Substitutions in a nanobody designed against the bacterial endoribonuclease YbeY

The starting design is a nanobody that lays all three CDR loops against YbeY, covering part of a helix and the strands beside it.

Target sequence: MITVKKLAKTPLPAIPLQPIAEAVFGSNYELSLVICGDKLSRQLNRAWRGKDRPANVLSFPLDKTMGEIFINARRIKSEAKKLNQTARARYLHLFIHGLLHLKGLDHGSRMDKQEQQLLAKWSNEKYHYRTRYRDGGDSRSRR

Starting nanobody: QVQLVESGGGLVQPGRSLRLSCAASGYTIEYFYMAWYRQAPGKQRELVASIRLVGPPRYADSVKGRFTISRDNGKNTVYLQMNSLKPEDTAVYYCNVISRAYWGQGTQVTVSS

The two are predicted to dock like this:
Amino acid sequence: MITVKKLAKTPLPAIPLQPIAEAVFGSNYELSLVICGDKLSRQLNRAWRGKDRPANVLSFPLDKTMGEIFINARRIKSEAKKLNQTARARYLHLFIHGLLHLKGLDHGSRMDKQEQQLLAKWSNEKYHYRTRYRDGGDSRSRR
Amino acid sequence: QVQLVESGGGLVQPGRSLRLSCAASGYTIEYFYMAWYRQAPGKQRELVASIRLVGPPRYADSVKGRFTISRDNGKNTVYLQMNSLKPEDTAVYYCNVISRAYWGQGTQVTVSS
Repeated sequence: MITVKKLAKTPLPAIPLQPIAEAVFGSNYELSLVICGDKLSRQLNRAWRGKDRPANVLSFPLDKTMGEIFINARRIKSEAKKLNQTARARYLHLFIHGLLHLKGLDHGSRMDKQEQQLLAKWSNEKYHYRTRYRDGGDSRSRR
Repeated sequence: QVQLVESGGGLVQPGRSLRLSCAASGYTIEYFYMAWYRQAPGKQRELVASIRLVGPPRYADSVKGRFTISRDNGKNTVYLQMNSLKPEDTAVYYCNVISRAYWGQGTQVTVSS
């Protein structure tokens, strides 16, 4: 089950949040998605990762069946422009990336493969380019 | 800069009530997942209750119907109302603001018959 809170005014295109989350976690996972801006994202990134800058997505596993994702709507907009993508494609990518980090995947071939499979299934646009790692884009506890 | 201060613990008889407080500073708690955990001697910490920005609070089965988690965003404080206390509720209670990485000092609750 996914609960969404939109704190930022920046409009975002619709993506199929619930079906994607269910594809990754099944029906017994409680996911909170917060759409925020730079200020909250920077605050979280500083507090959690010691980095005093906004992130594009931050994931916080809370227990085996609960997690939170914070997605920065301003970063979606700016990154979509830089990568010559639609905002929908970028939003979808960041959401999927955040889910896989909640599941405990680290950057590597296993994560890249699952990410590409999910993007192919849920995207209306072809996404052939594999983005290299963005170290500042994720926040996962090593626990 | 994030600090969490738990208070309101004490020694009480079974069947009585306590209200725990978790005062947060350095952060505005309104937008965060907040939780109460407890740890009895020799046991691991366990989730007791959690409250999210959106959606219903969640409780461990052992405390459902007896405990209520709430927040006051104006005071930047999370509460745990504990009713019908049992000796099994004896533990140090901790609040948590972001994952298990931020913990207060804890407040002792002792329920003694």

Numbering runs sequentially along each chain, with no antibody scheme. CDR1 meets the target's L7, L40 and L44 and reaches across to L62, M66 and E68. CDR2 lies along the strands by target T3, K5 and E30, while CDR3 gathers around target W48 and F60. All structures and outcomes here come from computer prediction, and none has been measured. Each mutant is compared with the parent sequence, meaning the best design up to that point.

R58K changes a CDR2 arginine that forms a salt bridge with target E30, hydrogen bonds to T65 and leans on M66. Predicted binding strength seems level with the parent sequence, which stays in place. Lysine keeps only the salt bridge, so the arginine's other contacts probably add little here.

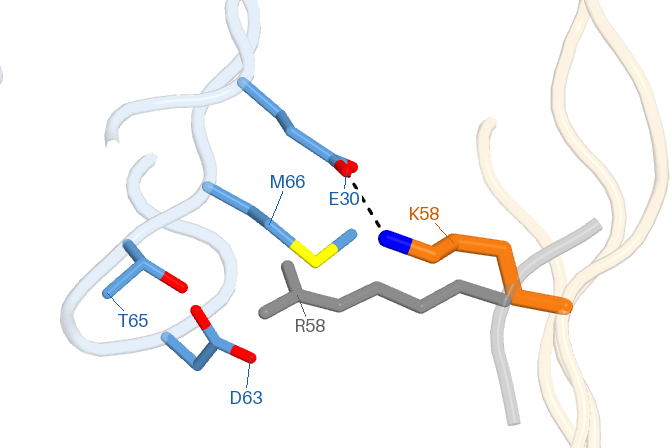
R58K beside target E30, D63, T65 and M66, with the old side chain gray, the new one orange and target residues blue. Here and below, any dashes link polar atoms that lie close in one sampled model; the text follows the consensus of the predictions, so the two can differ.

Y31F removes the hydroxyl from a CDR1 tyrosine resting against target L7 and L40. The computed affinity comes out even, and the parent sequence is kept. The mutant has no reliable pose, so the idea that the ring matters more than the hydroxyl is only tentative.

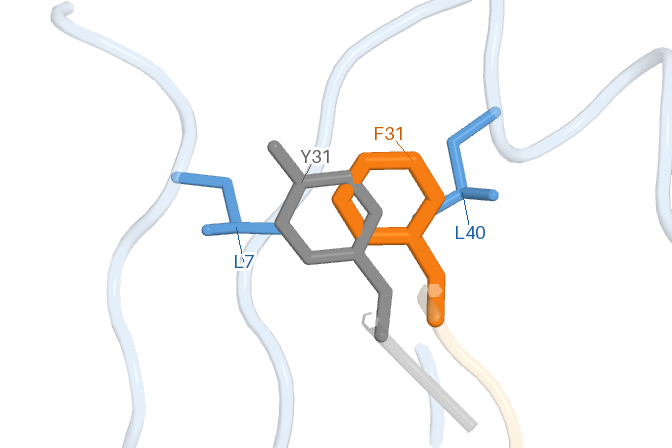
Y31F with target L7 and L40.

Y31I puts a branched aliphatic side chain in place of that same ring by target L7 and L40. Per the model, binding moves neither up nor down, so tyrosine stays. The nanobody shifts, however: I31 now touches target A47 and makes a backbone hydrogen bond to W48. Binder F32 and Y33 move onto W48, while binder I98 leaves it and R100 loses its bond to the target backbone. This looks like one arrangement traded for another of similar merit.

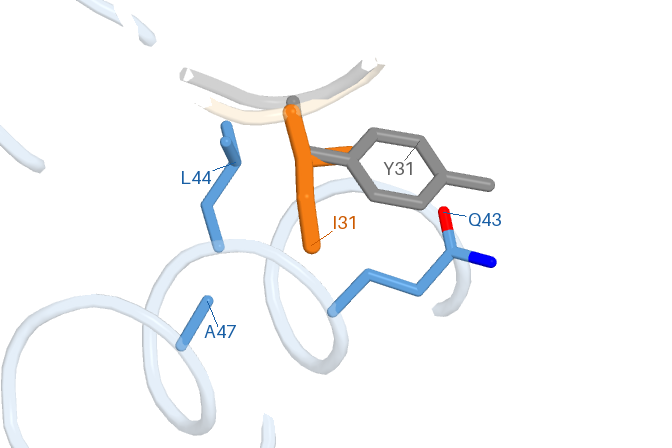
Y31I near target Q43, L44 and A47, with the old binder overlaid on the new pose.

I98L alters a CDR3 residue that sits against target W48 and F60. Modelled binding strength seems higher than for the parent sequence, and L98 is carried forward. Leucine touches the same aromatic residues, so the contacts alone don't explain the gain. Moving the branch point farther from the backbone may let it fit the rings better.

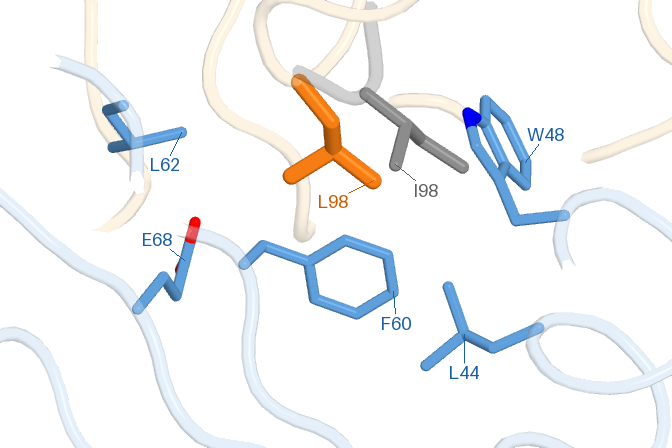
I98L among target L44, W48, F60, L62 and E68.

L98V shortens the leucine now lying on target W48 and F60. The predicted affinity comes out far behind the parent sequence, and no dependable pose emerges. Valine is plausibly too short to fill this hydrophobic spot, so leucine remains.

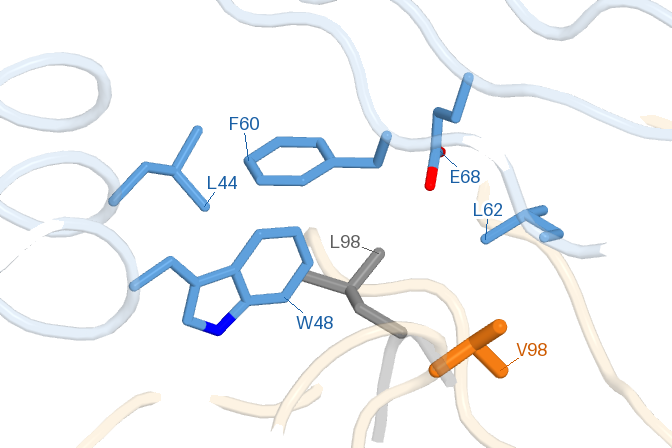
L98V among target L44, W48, F60, L62 and E68.

F32W enlarges a CDR1 ring that, in the current parent sequence, contacts target L40, L44 and F70. Per the model, binding moves upward, and W32 is adopted. The tryptophan lies on target L44 and A47 and hydrogen bonds to Q43. Binder Y27 also engages target R46, and the backbone of binder T28 bonds to Q43, although binder Y33, L53 and Y102 give up contacts. An indole offers both a broad face and an NH donor, which likely suits this partly polar helix.

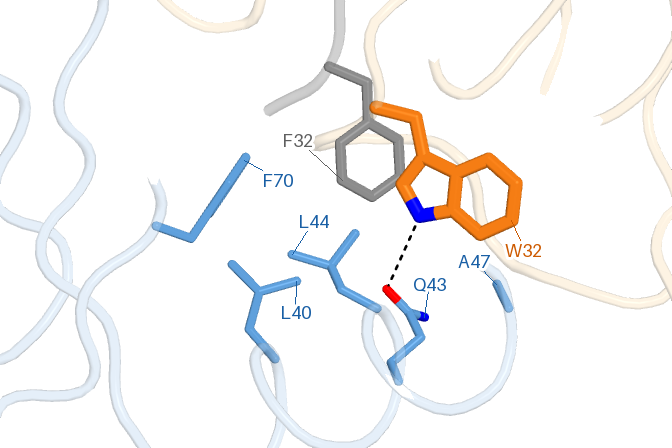
F32W with target L40, Q43, L44, A47 and F70.

R58E reverses the charge of an arginine that now pairs with target D63 and touches M66. Computed binding strength seems far lower than for the parent sequence, and the substitution is dropped. The model cannot place this mutant with confidence, but repulsion is a reasonable guess, given the target's acidic E30 and D63 nearby.

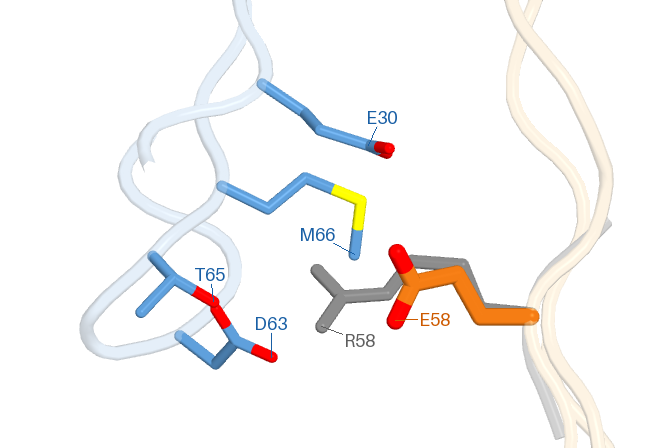
R58E near target E30, D63, T65 and M66.

L53V trims a CDR2 leucine in contact with target V34. The predicted affinity comes out ahead, making this the new parent sequence. Valine keeps V34, adds target E68 and F70, and forms a backbone hydrogen bond to E68, which binder R52 now touches too. The shorter side chain probably lets the loop settle closer to the strands.

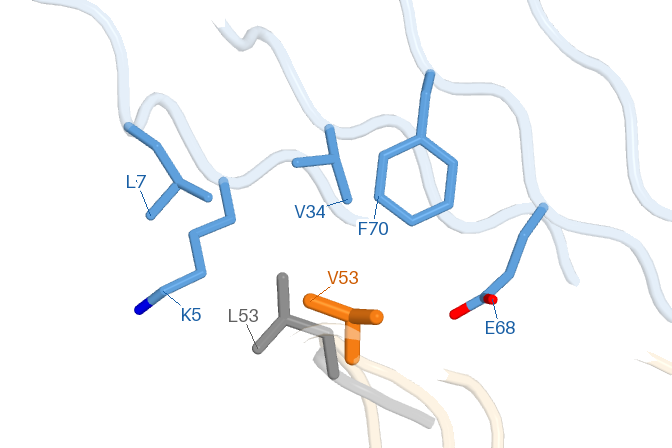
L53V with target K5, L7, V34, E68 and F70.

T28D places an acid at a CDR1 position whose backbone hydrogen bonds to target Q43. Per the model, binding moves sharply downward, so threonine stays. Aspartate makes no lasting contact, binder Y27 and W32 lose interactions with Q43, and Y27 no longer bonds to target R46. It appears to unsettle the whole stretch of loop facing the helix.

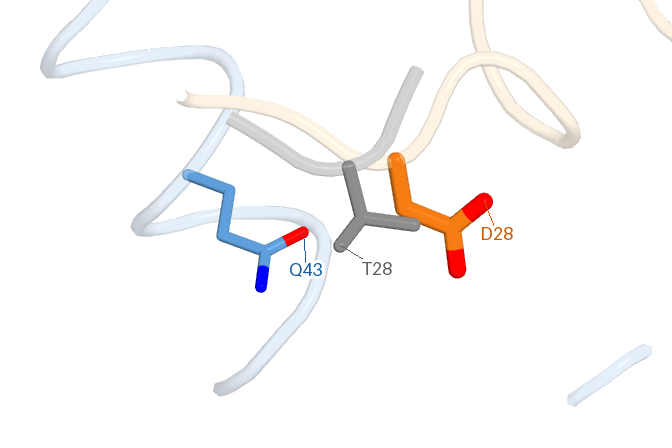
T28D beside target Q43.

G55I+Y102F changes a CDR2 glycine with no stable target contact and a CDR3 tyrosine that touches target A47 and hydrogen bonds to its backbone. Predicted binding strength seems much lower than for the parent sequence, and neither is kept. I55 reaches target S32 and V34, but F102 holds nothing consistently. The pose changes, with binder Y31 moving onto target Q43 and L44 as binder Y27 loses its hold on the helix. Either the added bulk or the missing hydroxyl could be responsible.

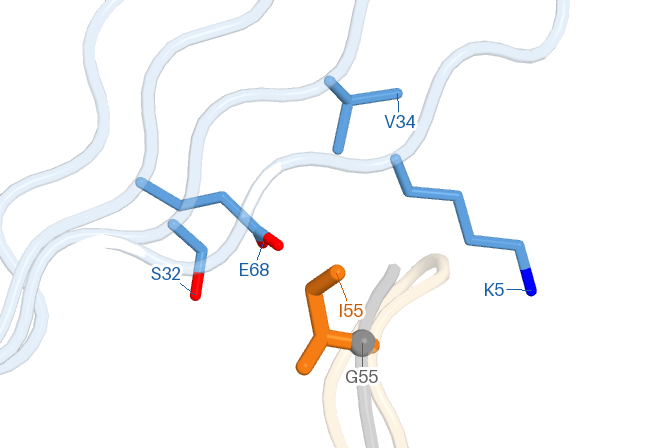
G55I near target K5, S32, V34 and E68, with the old binder superimposed on the new pose.

S99T adds a methyl group to a CDR3 serine that touches target W48 and F60 and hydrogen bonds to the backbone of P61. The modelled affinity comes out behind the parent sequence, so serine is retained. Threonine contacts only target L62, and binder V53 loses its side contact with target E68. A branch next to the backbone may fit poorly against the aromatic pair.

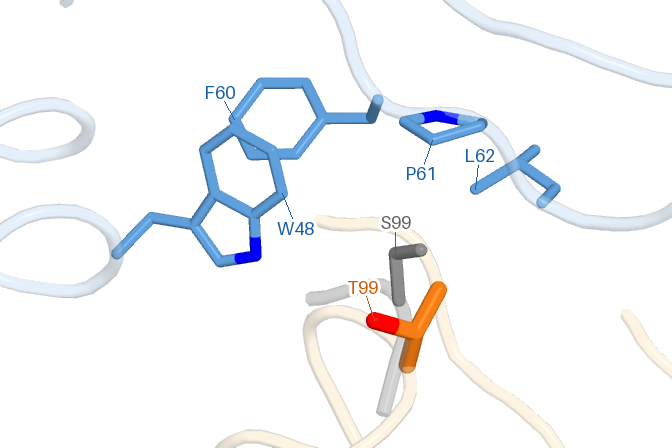
S99T with target W48, F60, P61 and L62.

L98F introduces a ring where leucine meets target A47, W48 and F60. Per the model, binding moves neither way, and leucine stays. Phenylalanine spreads over target L44, W48, F60, L62 and F70, and binder V2, W32 and Y33 pick up contacts. Meanwhile, binder Y27 and R52 lose hydrogen bonds to target R46 and S32, respectively. The extra burial seems to be offset by disruption elsewhere.

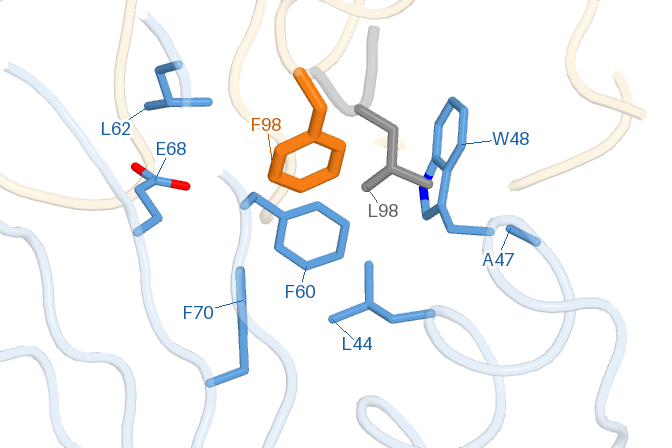
L98F among target L44, A47, W48, F60, L62, E68 and F70.

Y27F+R52S involves both CDR1 and CDR2. Binder Y27 lies along target Q43, R46 and A47, hydrogen bonding to R46. Binder R52 forms a salt bridge with target E30, bonds to S32 and stretches over L62, M66 and E68. Computed binding strength seems far below that of the parent sequence, which stands. There is no trustworthy pose. Both substitutions remove groups that made polar contacts, and their effects can't be separated.

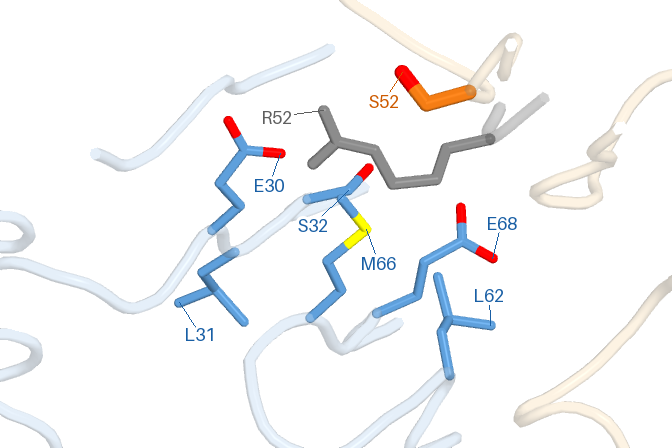
R52S with target E30, L31, S32, L62, M66 and E68.

Y31P swaps the tyrosine on target L7 and L40 for proline. The predicted affinity comes out well behind the parent sequence, with no convincing pose, and the mutant is set aside. Proline loses the ring's reach and constrains the backbone, either of which could disturb CDR1.

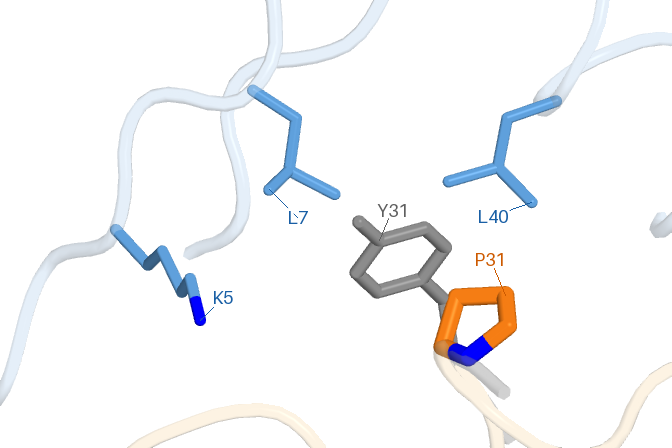
Y31P near target K5, L7 and L40.

Y31I returns, now in a parent sequence carrying W32, V53 and L98, with the tyrosine still against target L7 and L40. Per the model, binding moves steeply downward, so Y31 is kept. No pose is well defined. The same substitution was neutral earlier, when the nanobody shifted, and perhaps the intervening changes rule out that alternative arrangement. Tolerance in one background need not carry over to another.

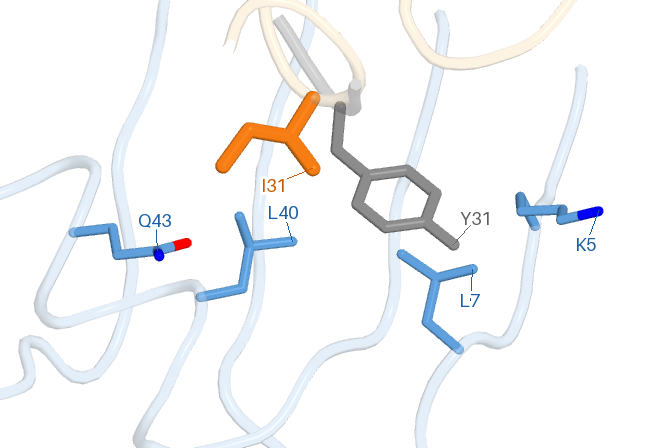
Y31I near target K5, L7, L40 and Q43.

Y27F+R58L alters the tyrosine hydrogen bonded to target R46 and the arginine that engages target D63, T65 and M66. Modelled binding strength seems far lower, and the parent sequence is unchanged. Again the pose is uncertain. Y27F is common to two pairs that fare badly, which casts suspicion on losing its hydroxyl, but it is never tested alone.

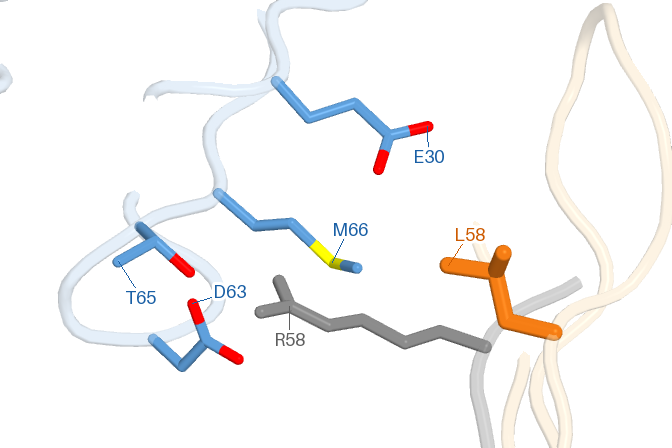
R58L near target E30, D63, T65 and M66.

R58Y+S99P replaces the arginine at target D63, T65 and M66, along with the serine at target W48, F60 and P61. The predicted affinity comes out ahead of the parent sequence, and both go forward. Y58 rests on target M66 without the salt bridge. P99 gives up the hydrogen bond but nestles against target W48, F60 and L62, while binder R52 loses touch with target E68. Hydrophobic fit or a stiffer CDR3 may compensate, though neither substitution can be credited alone. A positive charge at binder position 58 is evidently not essential in this combination.

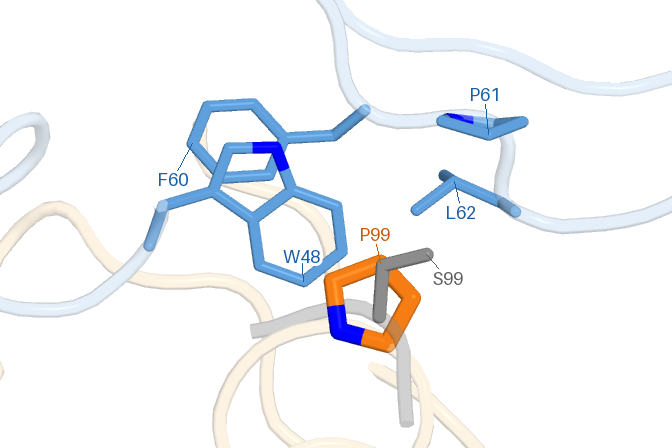
S99P with target W48, F60, P61 and L62.

M34K changes a CDR1 methionine that has no persistent contact with the target. Per the model, binding moves upward, and K34 joins the parent sequence. Lysine has no persistent contact either, and the only difference seen is that binder R52 stops touching target M66. The contacts don't explain this gain, though an indirect effect on loop shape is possible.

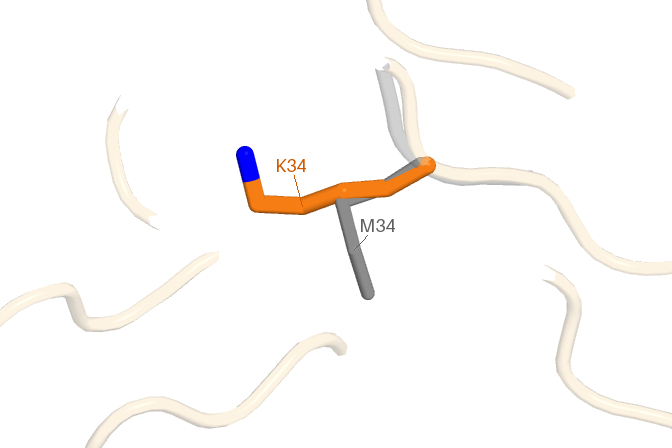
M34K, with no target residue close enough to be drawn.

That mutant is the best design overall, F32W+M34K+L53V+R58Y+I98L+S99P. It is predicted to bind far better than the starting nanobody, with a confidently modelled interface.

Final nanobody: QVQLVESGGGLVQPGRSLRLSCAASGYTIEYWYKAWYRQAPGKQRELVASIRVVGPPYYADSVKGRFTISRDNGKNTVYLQMNSLKPEDTAVYYCNVLPRAYWGQGTQVTVSS

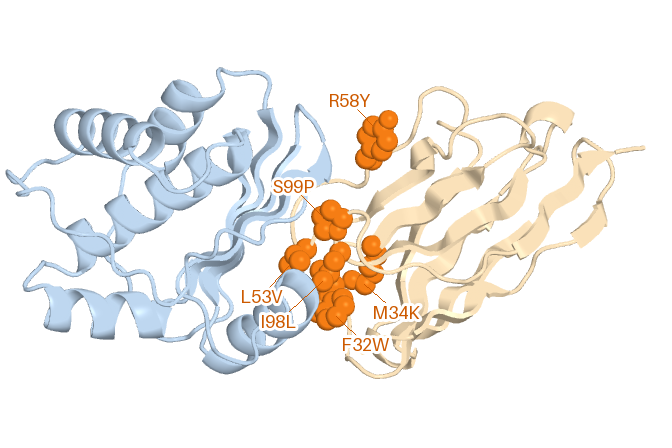
The final complex, with the target pale blue, the binder pale orange and side chains that differ from the start as orange spheres.

For this target, the predictions favor a close hydrophobic fit around its W48, F60 and L62. Leucine suits binder position 98, where phenylalanine adds nothing overall, isoleucine does less well and valine does poorly. Proline at 99 works alongside tyrosine at 58, which covers target M66. Binder R100 and Y102 border this patch with hydrogen bonds to the target backbone.

Along the target helix, the predictions favor tryptophan at binder position 32, with Y27 and T28 preserved for the hydrogen bonds to target R46 and Q43. An aromatic ring at 31 is the safest choice over target L7 and L40. On the strands, they favor compact valine at binder position 53, flanked by V54 and by R52, which pairs with target E30. Lysine at 34 is preferred for reasons that remain unclear.

The substitutions to avoid, by these predictions, are acids at binder positions 28 and 58, threonine at 99, and proline or, in the later background, isoleucine at 31. Y27F, R52S, G55I, R58L and Y102F also warrant caution, although each is seen only as part of a pair.